Side-chain substitutions in a nanobody modeled against an EnvC family protein

The starting design was a nanobody that sat with its CDR2 against strands and adjoining loops of a murein hydrolase activator EnvC family protein from Brevundimonas sp. All structures and effects on binding described here were computed, and none was measured. Nanobody residues are numbered sequentially.

Target sequence: LTPPIDGAPSQRFGRGSTGWRWRADRAEARAPASGRVAFAGPLSGWGQVVILDLGPGWRAVVSGLDEAAVETGDRVADGQVLGRSGADGEIAFELRRDERPIDPAPWLR

Starting nanobody sequence: DVQLQASGGGSVQAGGSLRLSCVASQNIGIFTQVGWYRQVPGSQRERVALIVADVKFYAGSVEGRFTISRDNAKNSIYLQMNNLKPEDSAVYYCRAERSREYWGQGTQVTVSS

Modelled complex:
Amino acid sequence: LTPPIDGAPSQRFGRGSTGWRWRADRAEARAPASGRVAFAGPLSGWGQVVILDLGPGWRAVVSGLDEAAVETGDRVADGQVLGRSGADGEIAFELRRDERPIDPAPWLR
Amino acid sequence: DVQLQASGGGSVQAGGSLRLSCVASQNIGIFTQVGWYRQVPGSQRERVALIVADVKFYAGSVEGRFTISRDNAKNSIYLQMNNLKPEDSAVYYCRAERSREYWGQGTQVTVSS
Repeated sequence: LTPPIDGAPSQRFGRGSTGWRWRADRAEARAPASGRVAFAGPLSGWGQVVILDLGPGWRAVVSGLDEAAVETGDRVADGQVLGRSGADGEIAFELRRDERPIDPAPWLR
Repeated sequence: DVQLQASGGGSVQAGGSLRLSCVASQNIGIFTQVGWYRQVPGSQRERVALIVADVKFYAGSVEGRFTISRDNAKNSIYLQMNNLKPEDSAVYYCRAERSREYWGQGTQVTVSS
């Protein structure tokens, strides 16, 4: 998997976090792997959210976007732009296995 | 034309548990989002838990204590609420959405200290 945001995250999995977070100022967030967009749209309190179907039991959740660049049903390539954060935004990434958030670090490059 | 019926509320002591149920009049498998919201009188309705594309989201205040689930065979959405606190007291509403949103009538949860 490829991190959706370049650089070091501001917060990693654990200690009350279900994923990794980056401070992002109008930054592009990219697909961590190829897959199908299972959901793209607003979830109030989480901003714009993109959920990728990466195969049976695997989901990637990218949240905190100001604007999504993909729609539900799209197929995306590894590294494809999913959307962009707003000014002084925060992008979150969760890796889900069987609906449970897991530490993405072993799967990130 | 879709009706949601919420139940399972009641009064409990702090630390107790309740399980809310919401039964839909149609197949809930067609909805892109299902979830639970709550409202205290005089406040805005707030999101508690959602299922979107088989991913569960929780408000920070309930994470680790509440579990949302659904059973498509029974057209039902559930909220298991553990370790309840007085601040969890509210009317809880279920919601389902596809092209438009549908709401249940609400069920009261009251947690005493």

Binder residues Val52, Ala53, Val55 and Phe57 covered a hydrophobic patch formed by target Ala38, Phe39, Leu43, Trp46, Ile51 and Val61. Beside it, binder Asp54 and Lys56 made salt bridges with target Arg59 and Glu99, respectively, while framework Arg47 reached the target loop at Ser44. Each variant was built on the running best, initially this design.

For lysine 56 to arginine with phenylalanine 57 to proline, the predicted change in binding was a large decrease. Lys56 had bonded through its backbone to target Arg96, and Phe57 had lain against target Leu43, Trp46, Ile51 and Val61. No reliable pose remained. Proline removes the aromatic ring and constrains the backbone, a plausible cause, although the substitutions were not separated.

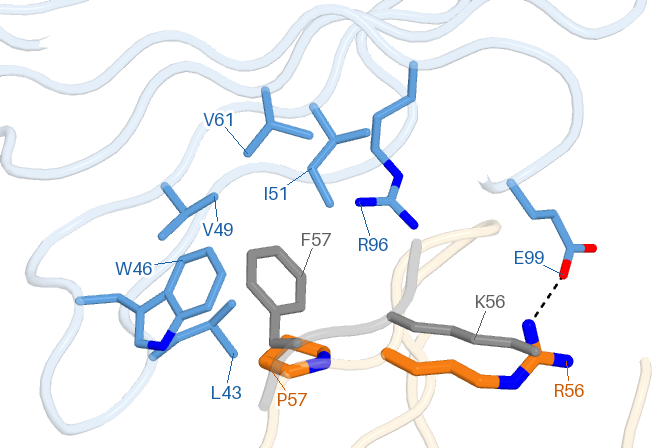
Phenylalanine 57 to proline and lysine 56 to arginine near target Leu43, Trp46, Arg96 and Glu99, with old side chains gray, new ones orange and target residues blue. Throughout, dashed lines are the polar contacts of just the one model drawn; the text goes by what most predictions agree on, which may be fewer bonds.

Relative to the running best, glutamine 33 to arginine with tyrosine 58 to serine seemed in the model to strongly disfavor complex formation. Gln33, in CDR1, had only grazed target Phe39 and Leu43, and Tyr58 had brushed target Trp46. Such slight contacts did not explain why the variant lacked a dependable pose.

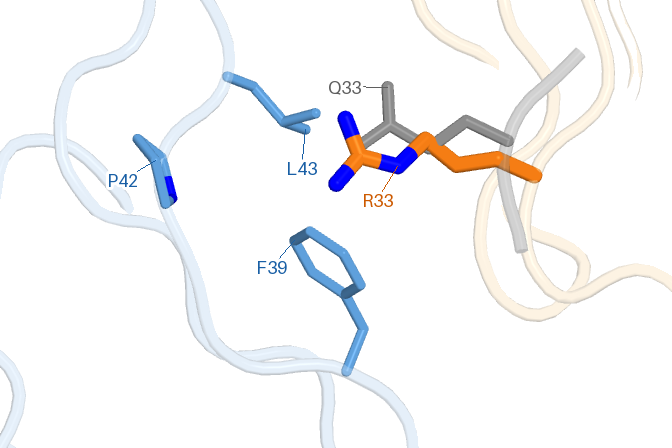
Glutamine 33 to arginine near target Phe39, Pro42 and Leu43.

The combination of valine 52 to leucine, aspartate 54 to histidine and phenylalanine 57 to leucine was expected to worsen binding greatly, and its placement was uncertain. It reshaped two side chains on the hydrophobic patch and removed the carboxylate paired with target Arg59, so either packing or charge could have been responsible.

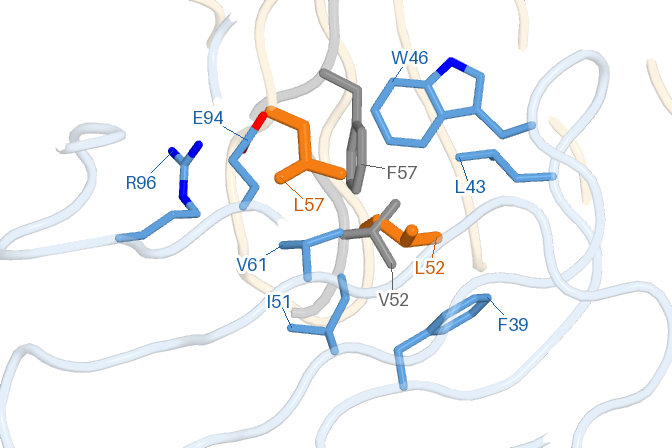
Phenylalanine 57 to leucine and valine 52 to leucine near target Phe39, Leu43, Trp46 and Ile51.

In silico, aspartate 54 to glutamate left affinity about the same. The longer side chain retained the salt bridge with target Arg59, suggesting that charge mattered more than reach here. Aspartate was kept.

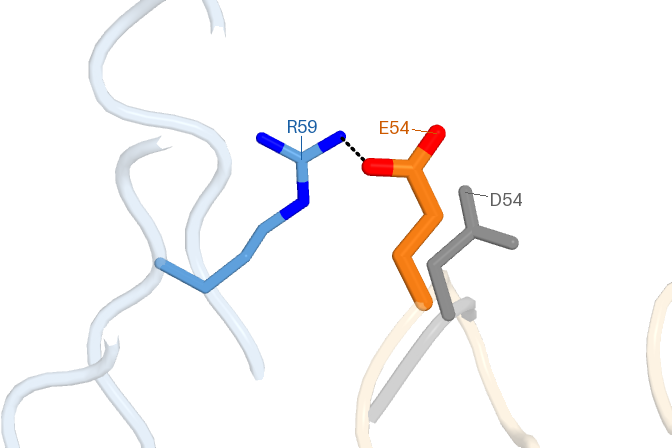
Aspartate 54 to glutamate beside target Arg59.

Introduced together, lysine 56 to aspartate, tyrosine 58 to valine and alanine 59 to glutamine were predicted to tighten binding. Position 56 kept its backbone hydrogen bond to target Arg96 and exchanged its salt bridge with target Glu99 for one with Arg96 itself. Val58 and Gln59 only skimmed target Trp46, while binder Phe57 gained contact with target Val49 and binder Val52 lost it with target Leu43. Engaging one arginine through both backbone and side chain may have helped, but no substitution could be credited alone. All three entered the running best.

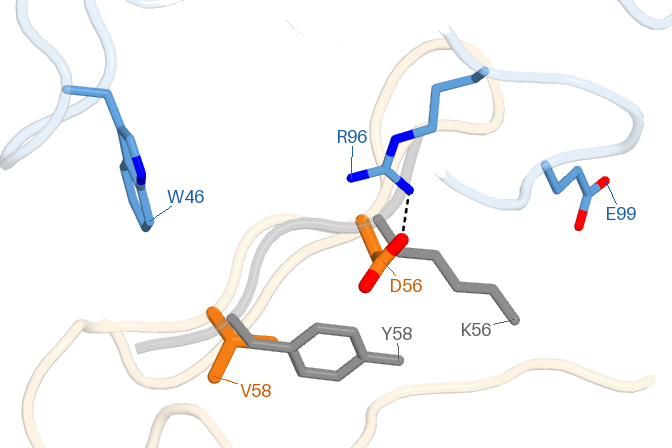
Lysine 56 to aspartate and tyrosine 58 to valine near target Trp46, Arg96 and Glu99.

For isoleucine 28 to leucine, the computed change in binding was negligible. Neither side chain at this CDR1 position made steady contact with the target. A salt bridge appeared elsewhere, between binder Arg70 and target Glu99, without evident benefit, and the substitution was dropped.

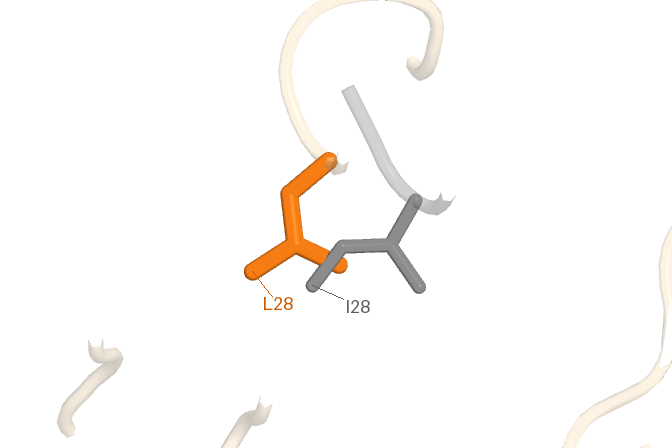
Isoleucine 28 to leucine, with no target residue close enough to be drawn.

Compared with the running best, phenylalanine 57 to lysine appeared to favor the modeled complex. Lysine kept the contacts with target Leu43, Trp46, Val49 and Val61, presumably through its aliphatic stem, but lost Ile51. The pose shifted: binder Ala53 left target Ala38 and Ile51, while binder Arg47 settled against target Phe39 and Leu43 and hydrogen-bonded to the backbone of Pro42. The gain may have come from this reseating rather than from the charge. Lys57 was carried forward.

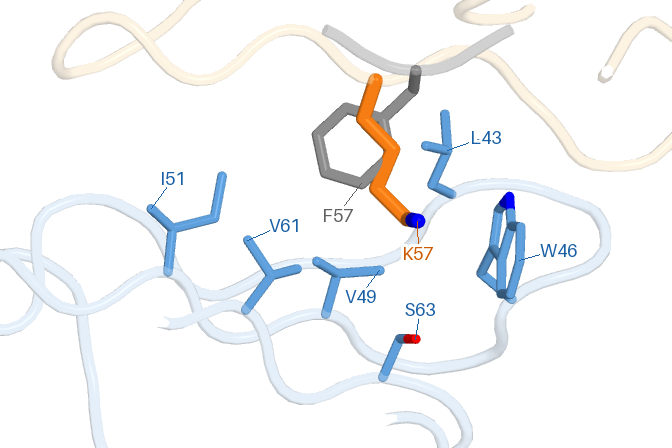
Phenylalanine 57 to lysine among target Leu43, Trp46, Val49, Ile51 and Val61.

The set of valine 52 to leucine, aspartate 56 to tyrosine and lysine 57 to alanine was predicted to worsen binding severely, leaving no credible pose. Val52 had by then rested on target Ala38 and Phe39. Enlarging it, removing the charge paired with target Arg96 and truncating the side chain beside target Trp46 could each have contributed.

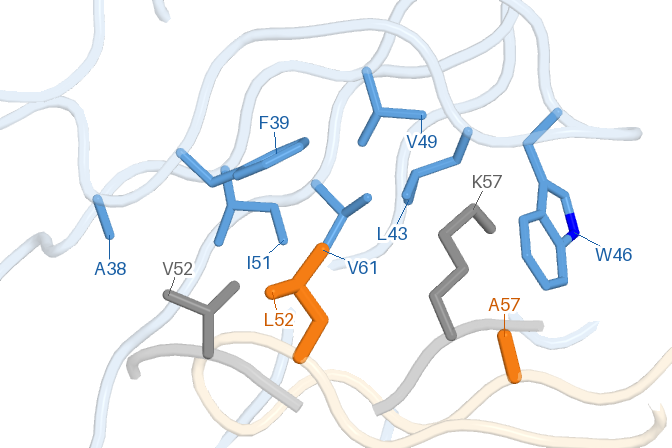
Lysine 57 to alanine and valine 52 to leucine near target Ala38, Phe39, Leu43 and Trp46.

In silico, glycine 29 to leucine lowered affinity sharply, and the nanobody could not be placed with confidence. This CDR1 glycine had made no steady contact with the target, so the contacts offered no explanation.

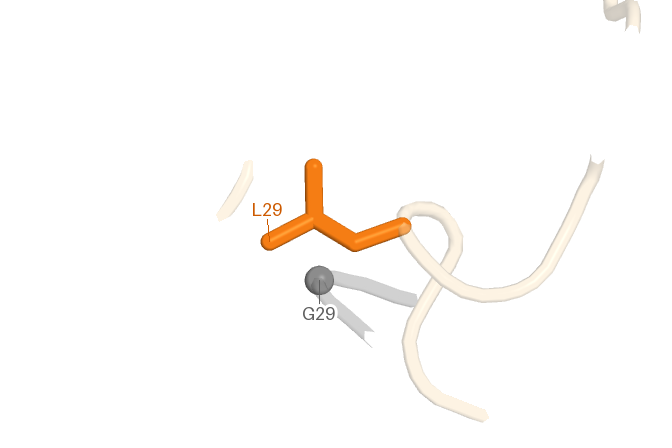
Glycine 29 to leucine, with no target residue within drawing range.

Engineered into the running best, leucine 50 to phenylalanine roughly preserved predicted binding. Leu50, in CDR2, had touched target Phe39, and the larger ring also reached Leu43 and Ile51. The extra hydrophobic contact brought no clear advantage, and leucine stayed.

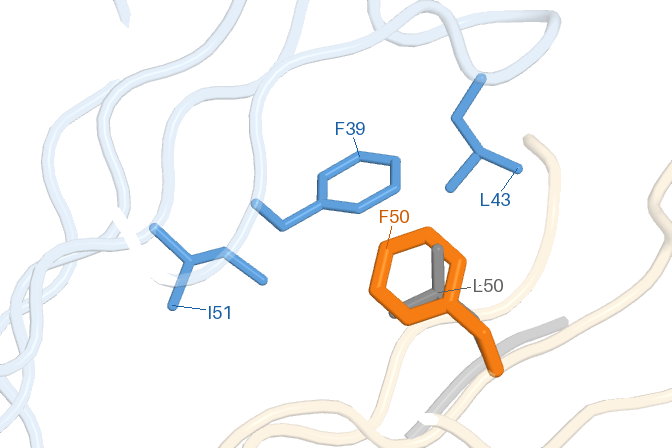
Leucine 50 to phenylalanine against target Phe39, Leu43 and Ile51.

For aspartate 54 to histidine alone, the predicted change in binding was a steep decrease, with no trustworthy pose. In the running best, Asp54 had lain against the like-charged target Glu99, so removing its charge might have seemed helpful. Given the earlier tolerance of glutamate, the result suggested that an acid was preferred near target Arg59, or that a ring fitted poorly.

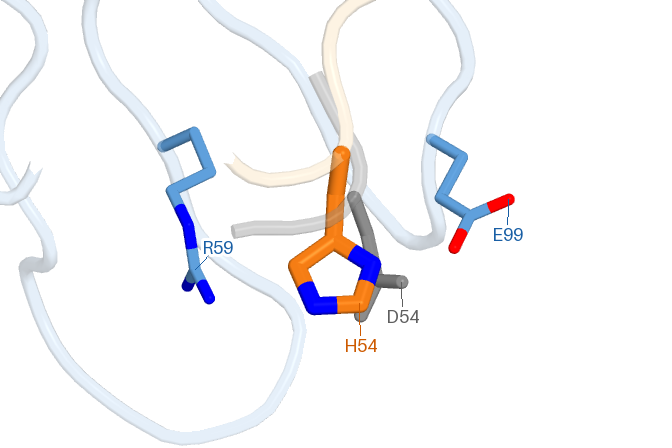
Aspartate 54 to histidine near target Arg59 and Glu99.

Relative to the running best, valine 52 to asparagine, alanine 53 to valine and lysine 57 to glutamine seemed to strongly disfavor the modeled complex, which had no well-defined pose. Ala53 had nestled against target Arg59 and hydrogen-bonded to it through the backbone. Valine may have crowded that contact, while the two amides may have suited the hydrophobic patch poorly.

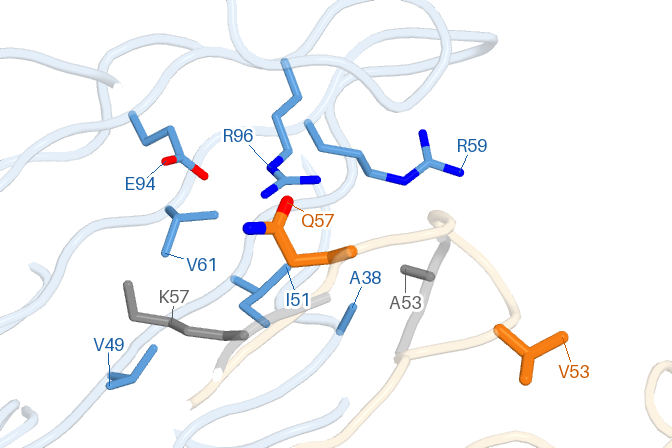
Lysine 57 to glutamine and alanine 53 to valine, laid onto the earlier design's pose near target Ala38, Ile51, Arg59 and Val61.

The combination of valine 52 to isoleucine, aspartate 56 to threonine and valine 58 to alanine was expected to worsen binding greatly, and yielded no reliable pose. Threonine could not reproduce the salt bridge with target Arg96, and isoleucine added bulk beside target Ala38 and Phe39. Val58 had bonded to target Trp46 through its backbone, which alanine could in principle also do. The individual effects remained unresolved.

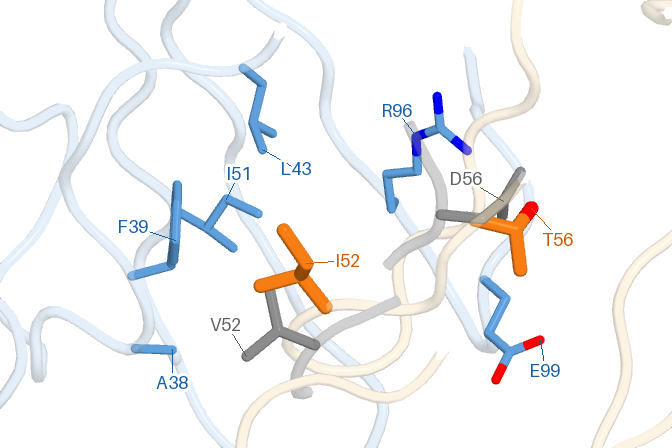
Valine 52 to isoleucine and aspartate 56 to threonine near target Ala38, Phe39 and Arg96.

In silico, valine 55 to aspartate with glutamine 59 to glutamate reduced affinity substantially and left the pose undetermined. Val55 had been lodged among target Ile51, Arg59, Val61 and Arg96, and binder Gln59 had rested on target Leu43 and Ser44. Despite the nearby arginines, placing carboxylates against nonpolar side chains probably carried a desolvation cost.

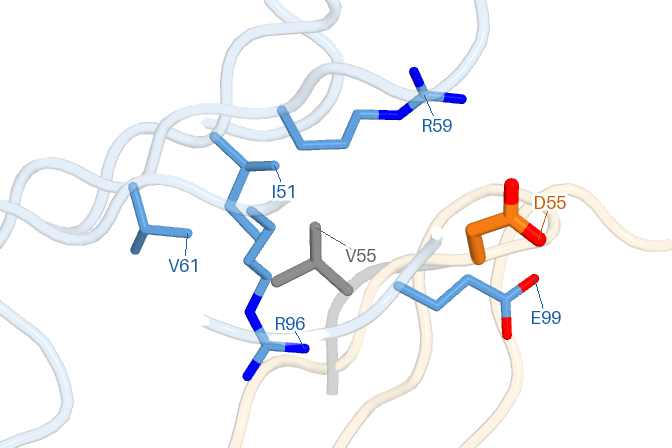
Valine 55 to aspartate, laid onto the earlier design's pose among target Ile51, Arg59, Val61 and Arg96.

Introduced together, glycine 29 to leucine and lysine 57 to leucine were predicted to tighten binding. Leu29 made no steady target contact. Leu57 retained target Leu43 and Trp46 and regained Ile51, while giving up Val49 and Val61. An uncharged side chain plausibly suited this greasy surface, but Leu57 was never tested alone, and the contacts did not explain why Leu29 was now tolerated. Both joined the running best.

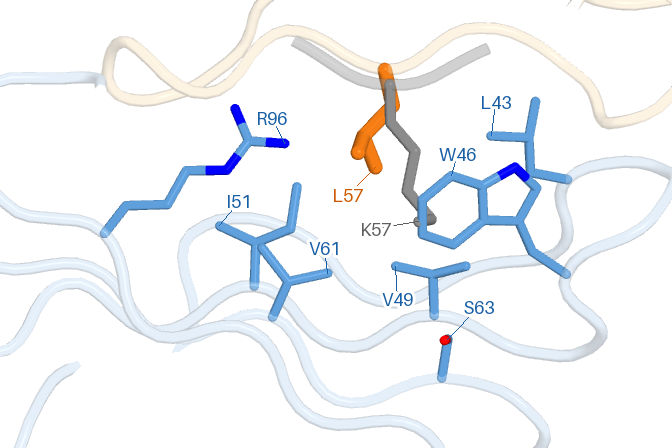
Lysine 57 to leucine among target Leu43, Trp46, Val49, Ile51 and Val61.

For leucine 57 to isoleucine, the computed change in binding was a decrease. Isoleucine still touched target Leu43 but lost Trp46 and Ile51. Branching nearer the backbone apparently prevented it from spanning the patch as its isomer had, and leucine was retained.

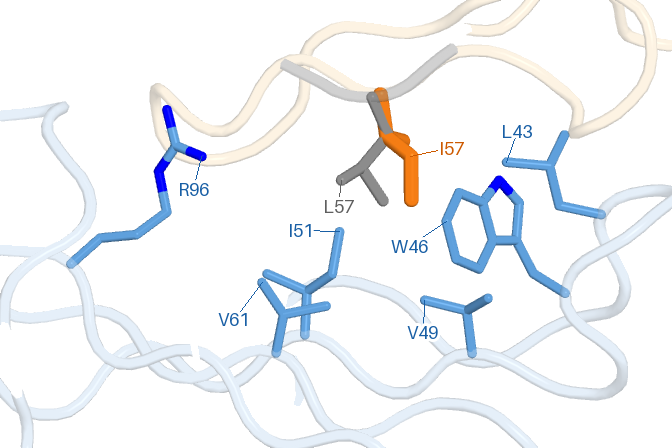
Leucine 57 to isoleucine near target Leu43, Trp46 and Ile51.

Against the running best, valine 58 to tyrosine seemed to strongly disfavor complex formation in the model, although it restored the starting residue. The backbone hydrogen bond to target Trp46 survived. However, binder Leu57 and Gln59 both lost target Leu43, Leu57 moved onto target Phe39, and binder Val52 lost target Ala38. The large ring probably disturbed the seating of its neighbors.

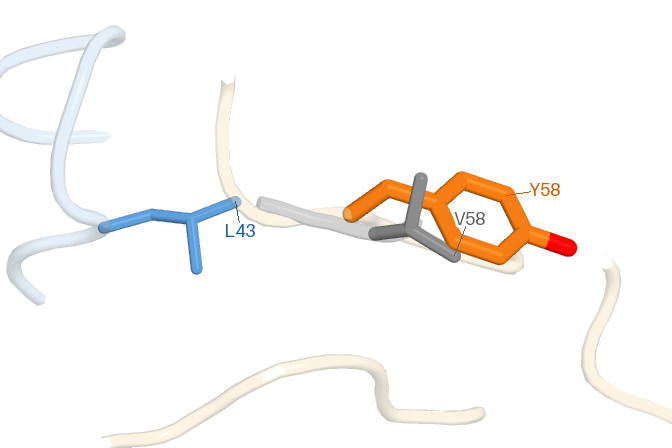
Valine 58 to tyrosine near target Leu43.

The substitution of valine 52 to threonine was predicted to worsen binding greatly, and no convincing pose emerged. Threonine has nearly the shape of valine but replaces a methyl with a hydroxyl. The contact with target Ala38 and Phe39 therefore appeared to need a nonpolar side chain as well as a suitable size.

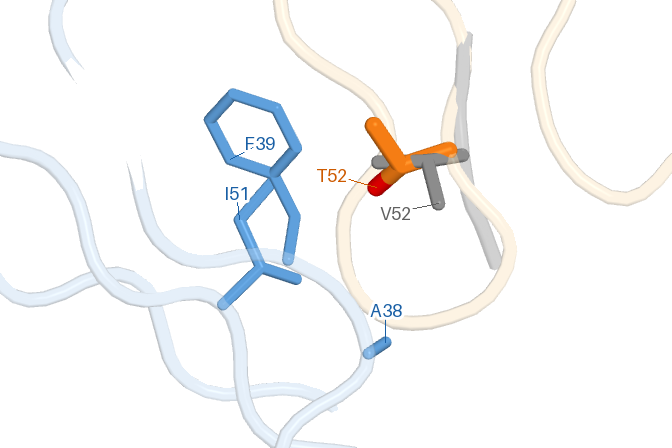
Valine 52 to threonine, laid onto the earlier design's pose near target Ala38, Phe39 and Ile51.

The best design overall carried Leu29, Asp56, Leu57, Val58 and Gln59. It had a confidently modeled interface and was predicted to bind far better than the starting nanobody.

Final nanobody sequence: DVQLQASGGGSVQAGGSLRLSCVASQNILIFTQVGWYRQVPGSQRERVALIVADVDLVQGSVEGRFTISRDNAKNSIYLQMNNLKPEDSAVYYCRAERSREYWGQGTQVTVSS

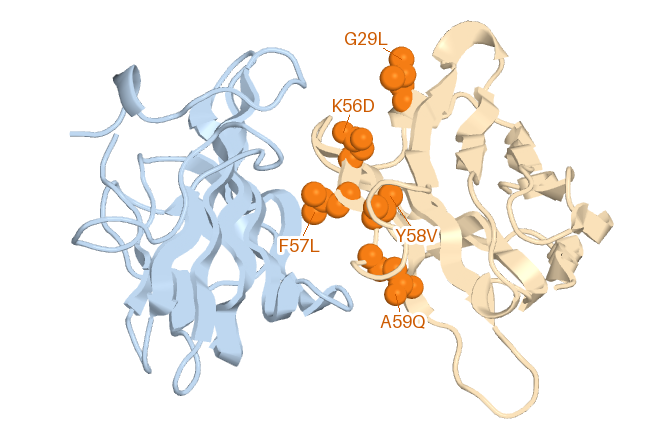
The whole final complex, with the target pale blue, the binder pale orange and side chains that differ from the start as orange spheres.

The predictions favored a binder whose CDR2 covered the target's hydrophobic patch with modest nonpolar side chains: valine at 52 against target Ala38 and Phe39, valine at 55 against target Ile51, and leucine at 57 across target Leu43, Trp46 and Ile51. Alongside these, they favored acids at binder positions 54 and 56, facing target Arg59 and Arg96. Backbone hydrogen bonds from binder Ala53, Asp56, Val58 and Gly60 reached target Arg59, Arg96, Trp46 and Ser44, respectively, while binder Arg47, Leu50 and Gln59 closed around target Leu43.

The clearest choices to avoid in the models were threonine at binder position 52, histidine at 54, isoleucine at 57 and tyrosine at 58. Every variant that replaced Val52 fared far worse, as did those that removed the acid at 56 or added acids at 55 and 59, although most of that evidence came from combined substitutions. Additional contact, as with phenylalanine at 50, was not by itself enough to improve predicted binding.